The binder covered a surface of a viral VRR-NUC domain-containing protein where several strands, their loops and a helix came together. Aromatic and aliphatic side chains lay there among charged residues and exposed backbone.

Target sequence: MAFDTPEGKVKKVGYEAVDKYADWQYRPVKGTAIGSNSEPDQLLLIHGKFVGAEFKARSKDKPTPLQAGRLKAIHDGGGIALVIDASNVDWFVKFLSGEDDRILRDEELGALRWQSIKVRTIE

The starting design was a 65-residue minibinder with three helices: DEEEKEYKKYEKFAKKFFKKQGIDEKIKKKGYTPKERKKALYSFIYLLKSHFKENGNFNPFKALQ

Backbone model:
Amino acid sequence: MAFDTPEGKVKKVGYEAVDKYADWQYRPVKGTAIGSNSEPDQLLLIHGKFVGAEFKARSKDKPTPLQAGRLKAIHDGGGIALVIDASNVDWFVKFLSGEDDRILRDEELGALRWQSIKVRTIE
Amino acid sequence: DEEEKEYKKYEKFAKKFFKKQGIDEKIKKKGYTPKERKKALYSFIYLLKSHFKENGNFNPFKALQ
Repeated sequence: MAFDTPEGKVKKVGYEAVDKYADWQYRPVKGTAIGSNSEPDQLLLIHGKFVGAEFKARSKDKPTPLQAGRLKAIHDGGGIALVIDASNVDWFVKFLSGEDDRILRDEELGALRWQSIKVRTIE
Repeated sequence: DEEEKEYKKYEKFAKKFFKKQGIDEKIKKKGYTPKERKKALYSFIYLLKSHFKENGNFNPFKALQ
């Protein structure tokens, strides 16, 4: 079943929060061709920001190179690119609800999750 | 010049997508600033460019245009 996996459990929590709080959302269509699944799992508008979010089971699970490229593109355009896993999904809910606004107060701090991705992809 | 033509193509698609998917309507309703709209549009344009530069023919956004 789709949500029984560790990644699926993270995704369920994240999707429920997006459904509740997002100003707009879109889940890119997945295809069968190689590379057609590289888009972030979730696109949304929240707090005046365009956000792309990829869901993983654990913090050690990395985006694929193609997924990282998509997240980097969103970041480079001025949006927020996130990798959400079991260790930070509760934060993601608080970010969407407005309870945690640290990322919104400082654009450099808002790149923390992108910096984490960037450091790992550079390595 | 070729890069400028390609960017214009993605920009045209992105603006149409923003209109048809209700993004522009939500931006207006929620009071996003012009700077915030510009960043949202650029993020999507850059996403499109990244996708088609590396992934060829599949358009994950076309089915709902």

All structures and outcomes here were computed rather than measured, with each edit's effect inferred from a score for the predicted interface. The binder's first two helices met target Asp23, Trp24 and Tyr26. Its third helix ran past target Phe50, Ile74 and Arg70, and its tail returned toward Tyr26. This design served as the current lead until a variant outscored it.

Round 1 combined Q21W and S50W, and predicted binding was weaker. Binder Trp21 kept the backbone hydrogen bond to target Trp24. Binder Ser50 had hydrogen-bonded to target Arg70, whereas Trp50 only rested against Leu66, Gly69 and Arg70. Neighbouring binder Leu47 also lost touch with target Ile74, so the bulky ring may have disturbed the helix's fit.

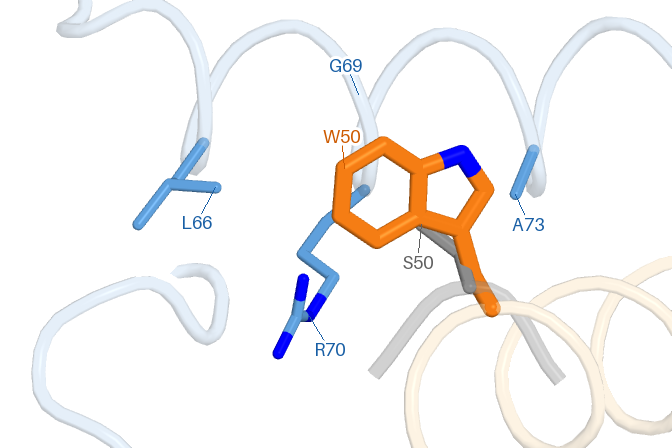
S50W beside target Leu66, Gly69, Arg70 and Ala73, with the old side chain gray, the new one orange and target residues blue. Dashes in these pictures mark polar contacts in a single prediction; the discussion ignores those that don't recur across predictions.

With Y32E and K39R in round 2, computed binding went down sharply, and the binder could not be placed reliably. Binder Tyr32 had lain against target Leu45 and Gly48 while hydrogen-bonding to Asp23 and the Ile46 backbone. Glutamate would remove the ring and bring negative charge near Asp23. That seemed more disruptive than exchanging binder Lys39, beside target Gly78, for another cation.

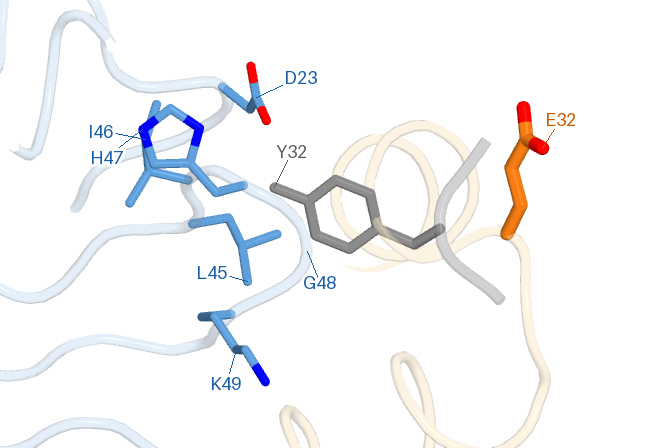
Y32E laid onto the earlier pose, near target Asp23, Leu45, Ile46 and Gly48.

The round 3 variant, carrying S43A and L47D, was predicted to bind far more weakly and had no dependable pose. Binder Ser43 had hydrogen-bonded to the backbone of target Ile74, Gly77 and Gly79, which an alanine side chain cannot do. Binder Leu47 had nestled against target Leu43, Arg70 and Ile74, a largely greasy site where burying a carboxylate would probably be costly.

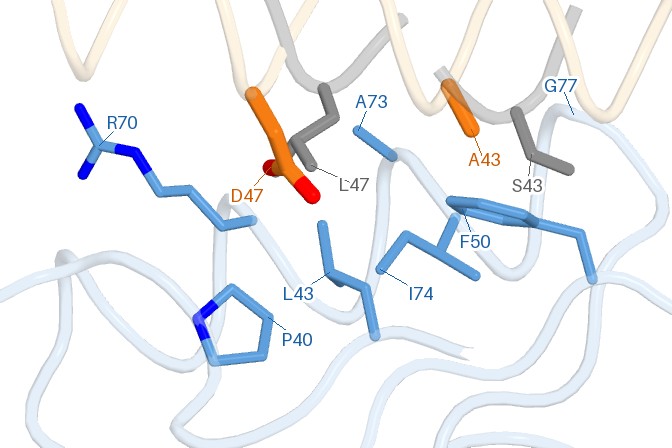
S43A and L47D among target Leu43, Phe50, Arg70, Ile74 and Gly77.

Round 4 tried S43P and L64I, which proved inferior by the score. Binder Pro43 still touched target Phe50 and Ile74 but lacked serine's hydrogen bonds. Proline also has no amide hydrogen and may have strained the third helix. Binder Ile64 met target Tyr26 as leucine had, making the proline the likelier cause.

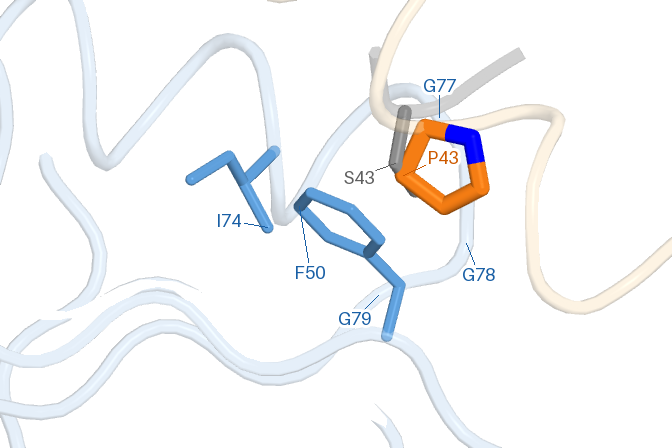
S43P beside target Phe50, Ile74 and Gly77.

In round 5, L47F and P60A lowered computed binding. Binder Phe47 kept leucine's partners and reached target Ile34, Glu39 and Pro40 as well. Binder Ala60, however, gave up proline's contact with target Glu39 and its backbone hydrogen bonds to Tyr26 and Val29. A loosened tail or a crowded ring could have outweighed the added surface.

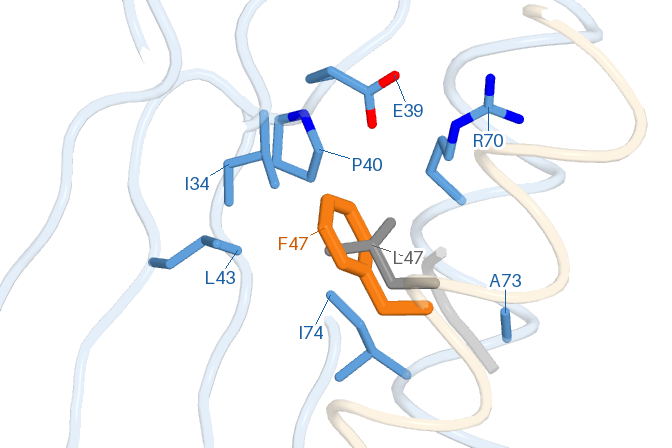
L47F among target Ile34, Glu39, Pro40, Leu43, Arg70 and Ile74.

Predicted binding was much weaker after K26N and Y32S in round 6, and the pose became uncertain. Binder Lys26 had only grazed target Asp23 and Trp24, so suspicion fell again on binder position 32. Serine kept a hydroxyl but lacked tyrosine's reach and broad face. Since it is uncharged, the shared problem with Y32E was plausibly the missing ring.

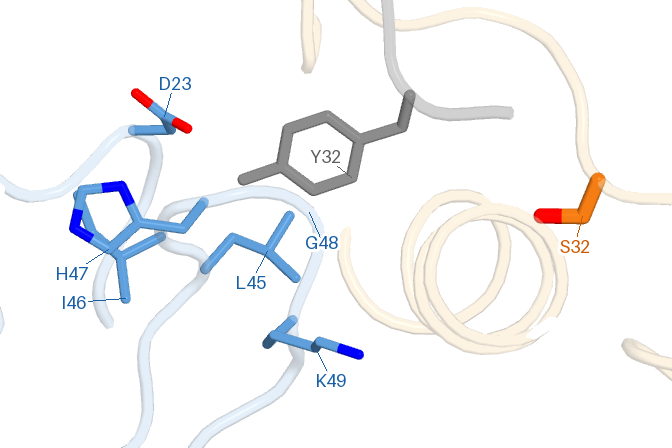
Y32S laid onto the earlier pose, near target Asp23, Leu45 and Gly48.

Round 7 introduced F44Y and E54Y, and computed binding hardly moved. Binder Tyr44 leaned on target Phe50 just as phenylalanine had. Binder Tyr54 stayed against target Leu66 but forfeited the salt bridge to Arg70, suggesting that this ion pair was dispensable.

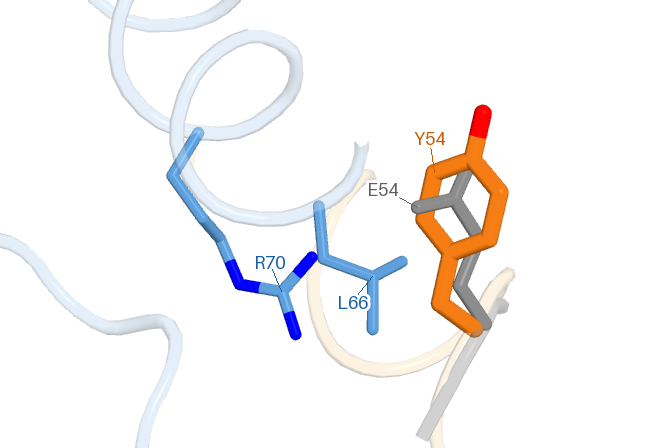
E54Y beside target Leu66 and Arg70.

K30E and E36L, in round 8, were far inferior by the score and left the binder's position unresolved. Binder Lys30 had formed a salt bridge with target Asp23, so glutamate would turn attraction into repulsion. Binder Glu36 had only rested against target Gly48. The charge reversal was the readier explanation, although the leucine could have contributed.

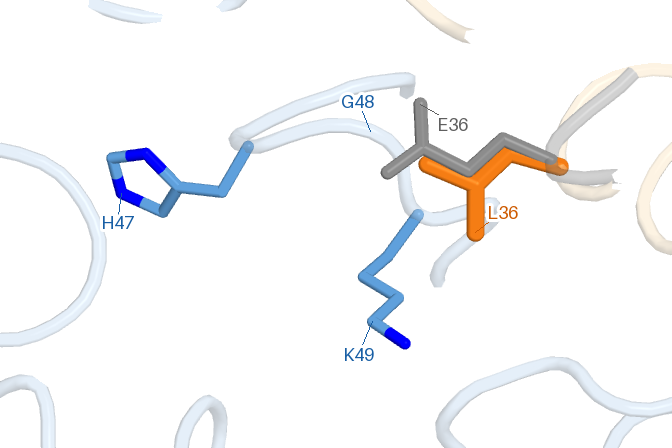
E36L laid onto the earlier pose, near target His47, Gly48 and Lys49.

Round 9 paired I23W with E54Y, and the variant was predicted to bind more weakly. Binder Trp23 added target Leu45 to the existing Trp24 contact, but binder Ser43 came away from target Ile74. Tyr54 again lacked the salt bridge. Because E54Y had been tolerated in round 7, the tryptophan was probably too large for its site.

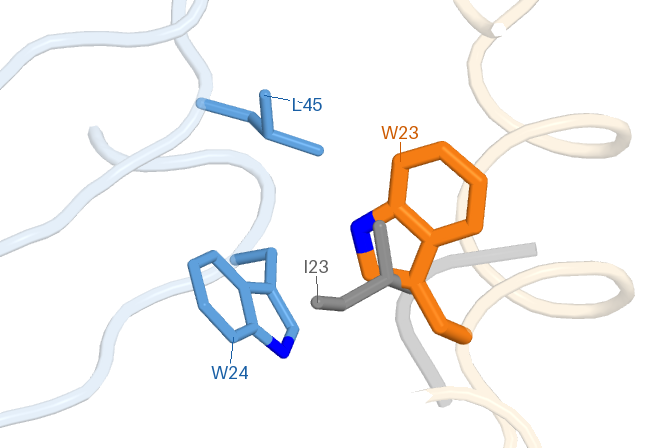
I23W against target Trp24 and Leu45.

For I23V and S43A in round 10, predicted binding was stronger. Binder Val23 kept the contact with target Trp24, which binder Lys26 now joined. Binder Ala43 sat against target Phe50 and made a backbone-to-backbone hydrogen bond with Gly77. Smaller side chains may have let the binder settle more snugly, though neither edit could be credited alone. Serine's hydroxyl was evidently unnecessary, which pointed to L47D as the trouble in round 3. Both edits were carried forward in the current lead.

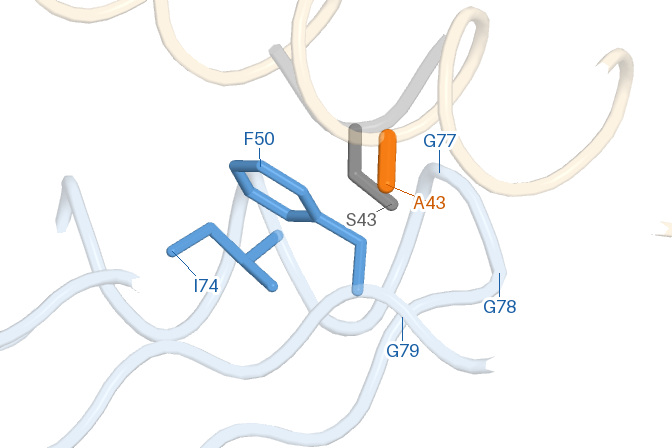
S43A beside target Phe50, Ile74 and Gly77.

Round 11 added K39R and A63P, leaving predicted binding about the same. Binder Lys39 had been close to the like-charged target Lys49, while Arg39 merely brushed Gly77. Binder position 63 made no lasting contact as either alanine or proline. This tolerance of arginine further implicated Y32E in round 2.

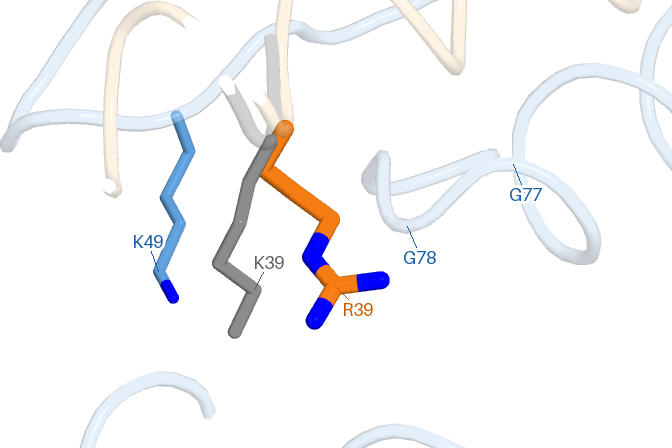
K39R near target Lys49, Gly77 and Gly78.

Y42S and S50K, in round 12, were roughly level with the current lead by the score. Binder Ser42 replaced tyrosine's contact with target Gly77 with a hydrogen bond to that residue's backbone. Binder Lys50 lay along target Gly69, Arg70 and Ala73 without serine's hydrogen bonding, while binder Asn55 picked up a bond to Arg70. Losing the Ser50 hydroxyl was therefore unlikely to explain round 1 by itself.

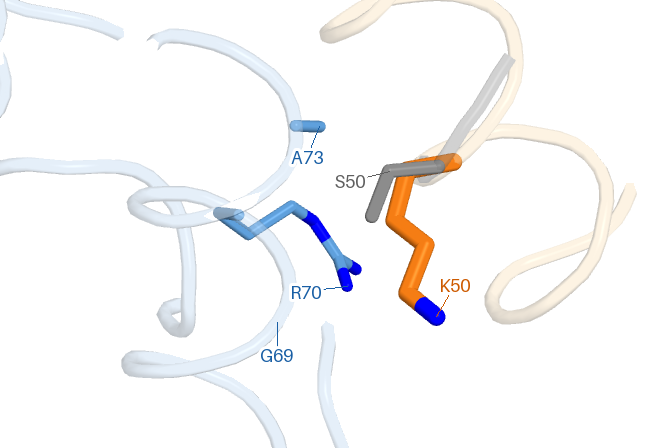
S50K beside target Gly69, Arg70 and Ala73.

Computed binding went up with N59A and A63P in round 13. Binder Asn59 had found no stable partner, but Ala59 placed its methyl group against hydrophobic target Ile34. Binder Pro63 lightly touched target Tyr26 and Val29 and may have stiffened the tail. As A63P had brought no gain alongside K39R, the alanine or the combination was probably responsible. Both edits entered the current lead.

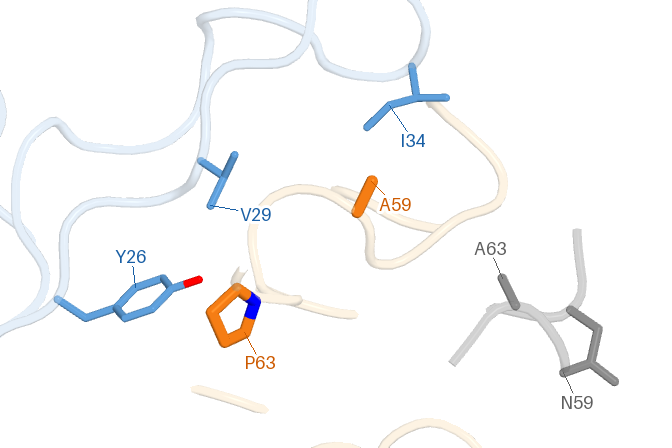
N59A and A63P near target Tyr26, Val29 and Ile34, with the old binder laid onto the new pose.

The round 14 edits, V23S and L47M, gave weaker predicted binding. Binder Ser23 hydrogen-bonded to target Trp24 instead of presenting a nonpolar surface, and binder Gln21 and Lys26 lost their hold on that tryptophan. Binder Met47 retained target Leu43 and Ile74 but no longer met Arg70. Either loss of branched hydrophobic shape could have mattered.

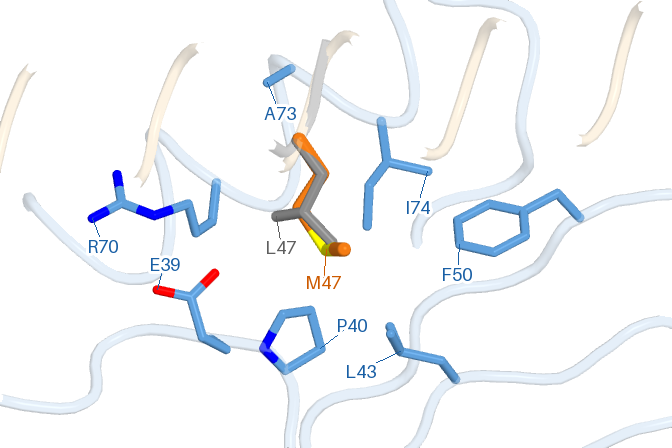
L47M among target Leu43, Phe50, Arg70 and Ile74.

Round 15 brought Q21D and V23K, and computed binding fell steeply. Binder Asp21 lost the backbone hydrogen bond to target Trp24. Binder Lys23 still lay against Trp24, but binder Lys26 parted from both that ring and target Asp23. Two new charges probably suited this aromatic patch poorly.

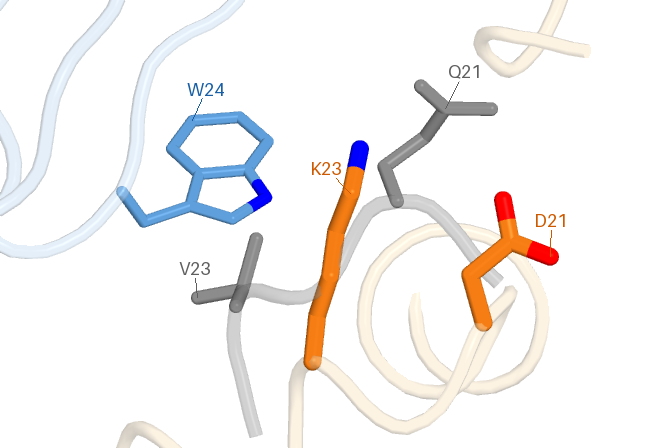
Q21D and V23K around target Trp24, with the old binder laid onto the new pose.

Y42T and Y46M left predicted binding essentially unchanged in round 16. Binder Thr42 rested on target Gly77, which tyrosine had by then only skimmed. Binder Met46 kept target Ala73 but gave up Asp76 and Gly77, while binder Ala43 gained Ile74. Neither aromatic ring appeared essential.

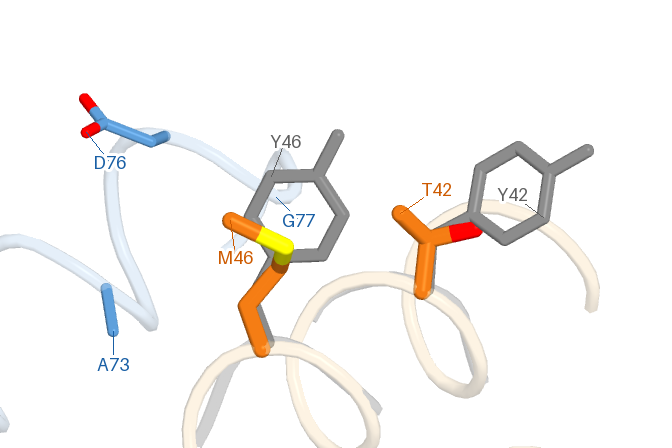
Y42T and Y46M beside target Ala73, Asp76 and Gly77.

In round 17, E36D and K39R made little difference to the score. Both preserved charge: binder Asp36 sat against target Gly48, which glutamate had grazed, and binder Arg39 remained near the positive target Lys49. Binder Ala59 lost target Ile34 without an evident penalty, a caution against explaining round 13 by that contact alone.

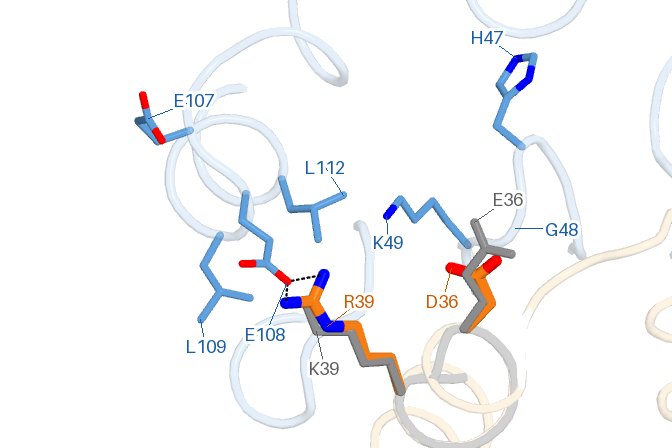
E36D and K39R near target His47, Gly48 and Lys49.

The best design overall came from round 13. It carried I23V, S43A, N59A and A63P, was superior to the start by the score, and had a confidently predicted interface.

Final sequence: DEEEKEYKKYEKFAKKFFKKQGVDEKIKKKGYTPKERKKALYAFIYLLKSHFKENGNFAPFKPLQ

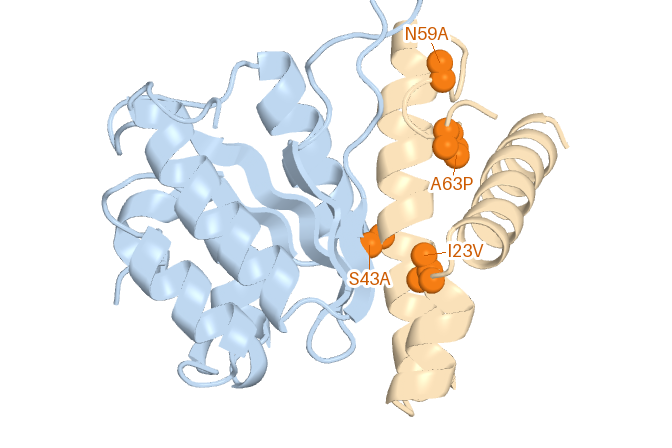
The final complex, with the target pale blue, the binder pale orange and side chains differing from the start as orange spheres.

Because edits came in pairs, the lessons for single positions remained inferences. The predictions favored binder Tyr32 spanning target Asp23, Leu45 and Gly48, with a positive Lys30 beside Asp23. They favored leucine at binder position 47 against target Leu43 and Ile74, and a compact hydrophobic residue such as valine at binder position 23 against target Trp24, with Gln21 nearby. Alanine suited binder position 43 beside target Phe50 and Gly77. In the binder's tail, the preferred arrangement kept Pro60 bonded to target Tyr26 and Val29, flanked by Ala59 and Pro63.

Binder positions 39, 42, 44, 46 and 54 tolerated the substitutions tried. The predictions argued against removing the binder's Tyr32 ring, facing target Asp23 with an acid, putting charge at binder positions 21, 23 or 47, and placing proline at 43. Tryptophan at binder position 23 or 50 and phenylalanine at 47 all touched more of the target, yet each belonged to a variant predicted to bind more weakly.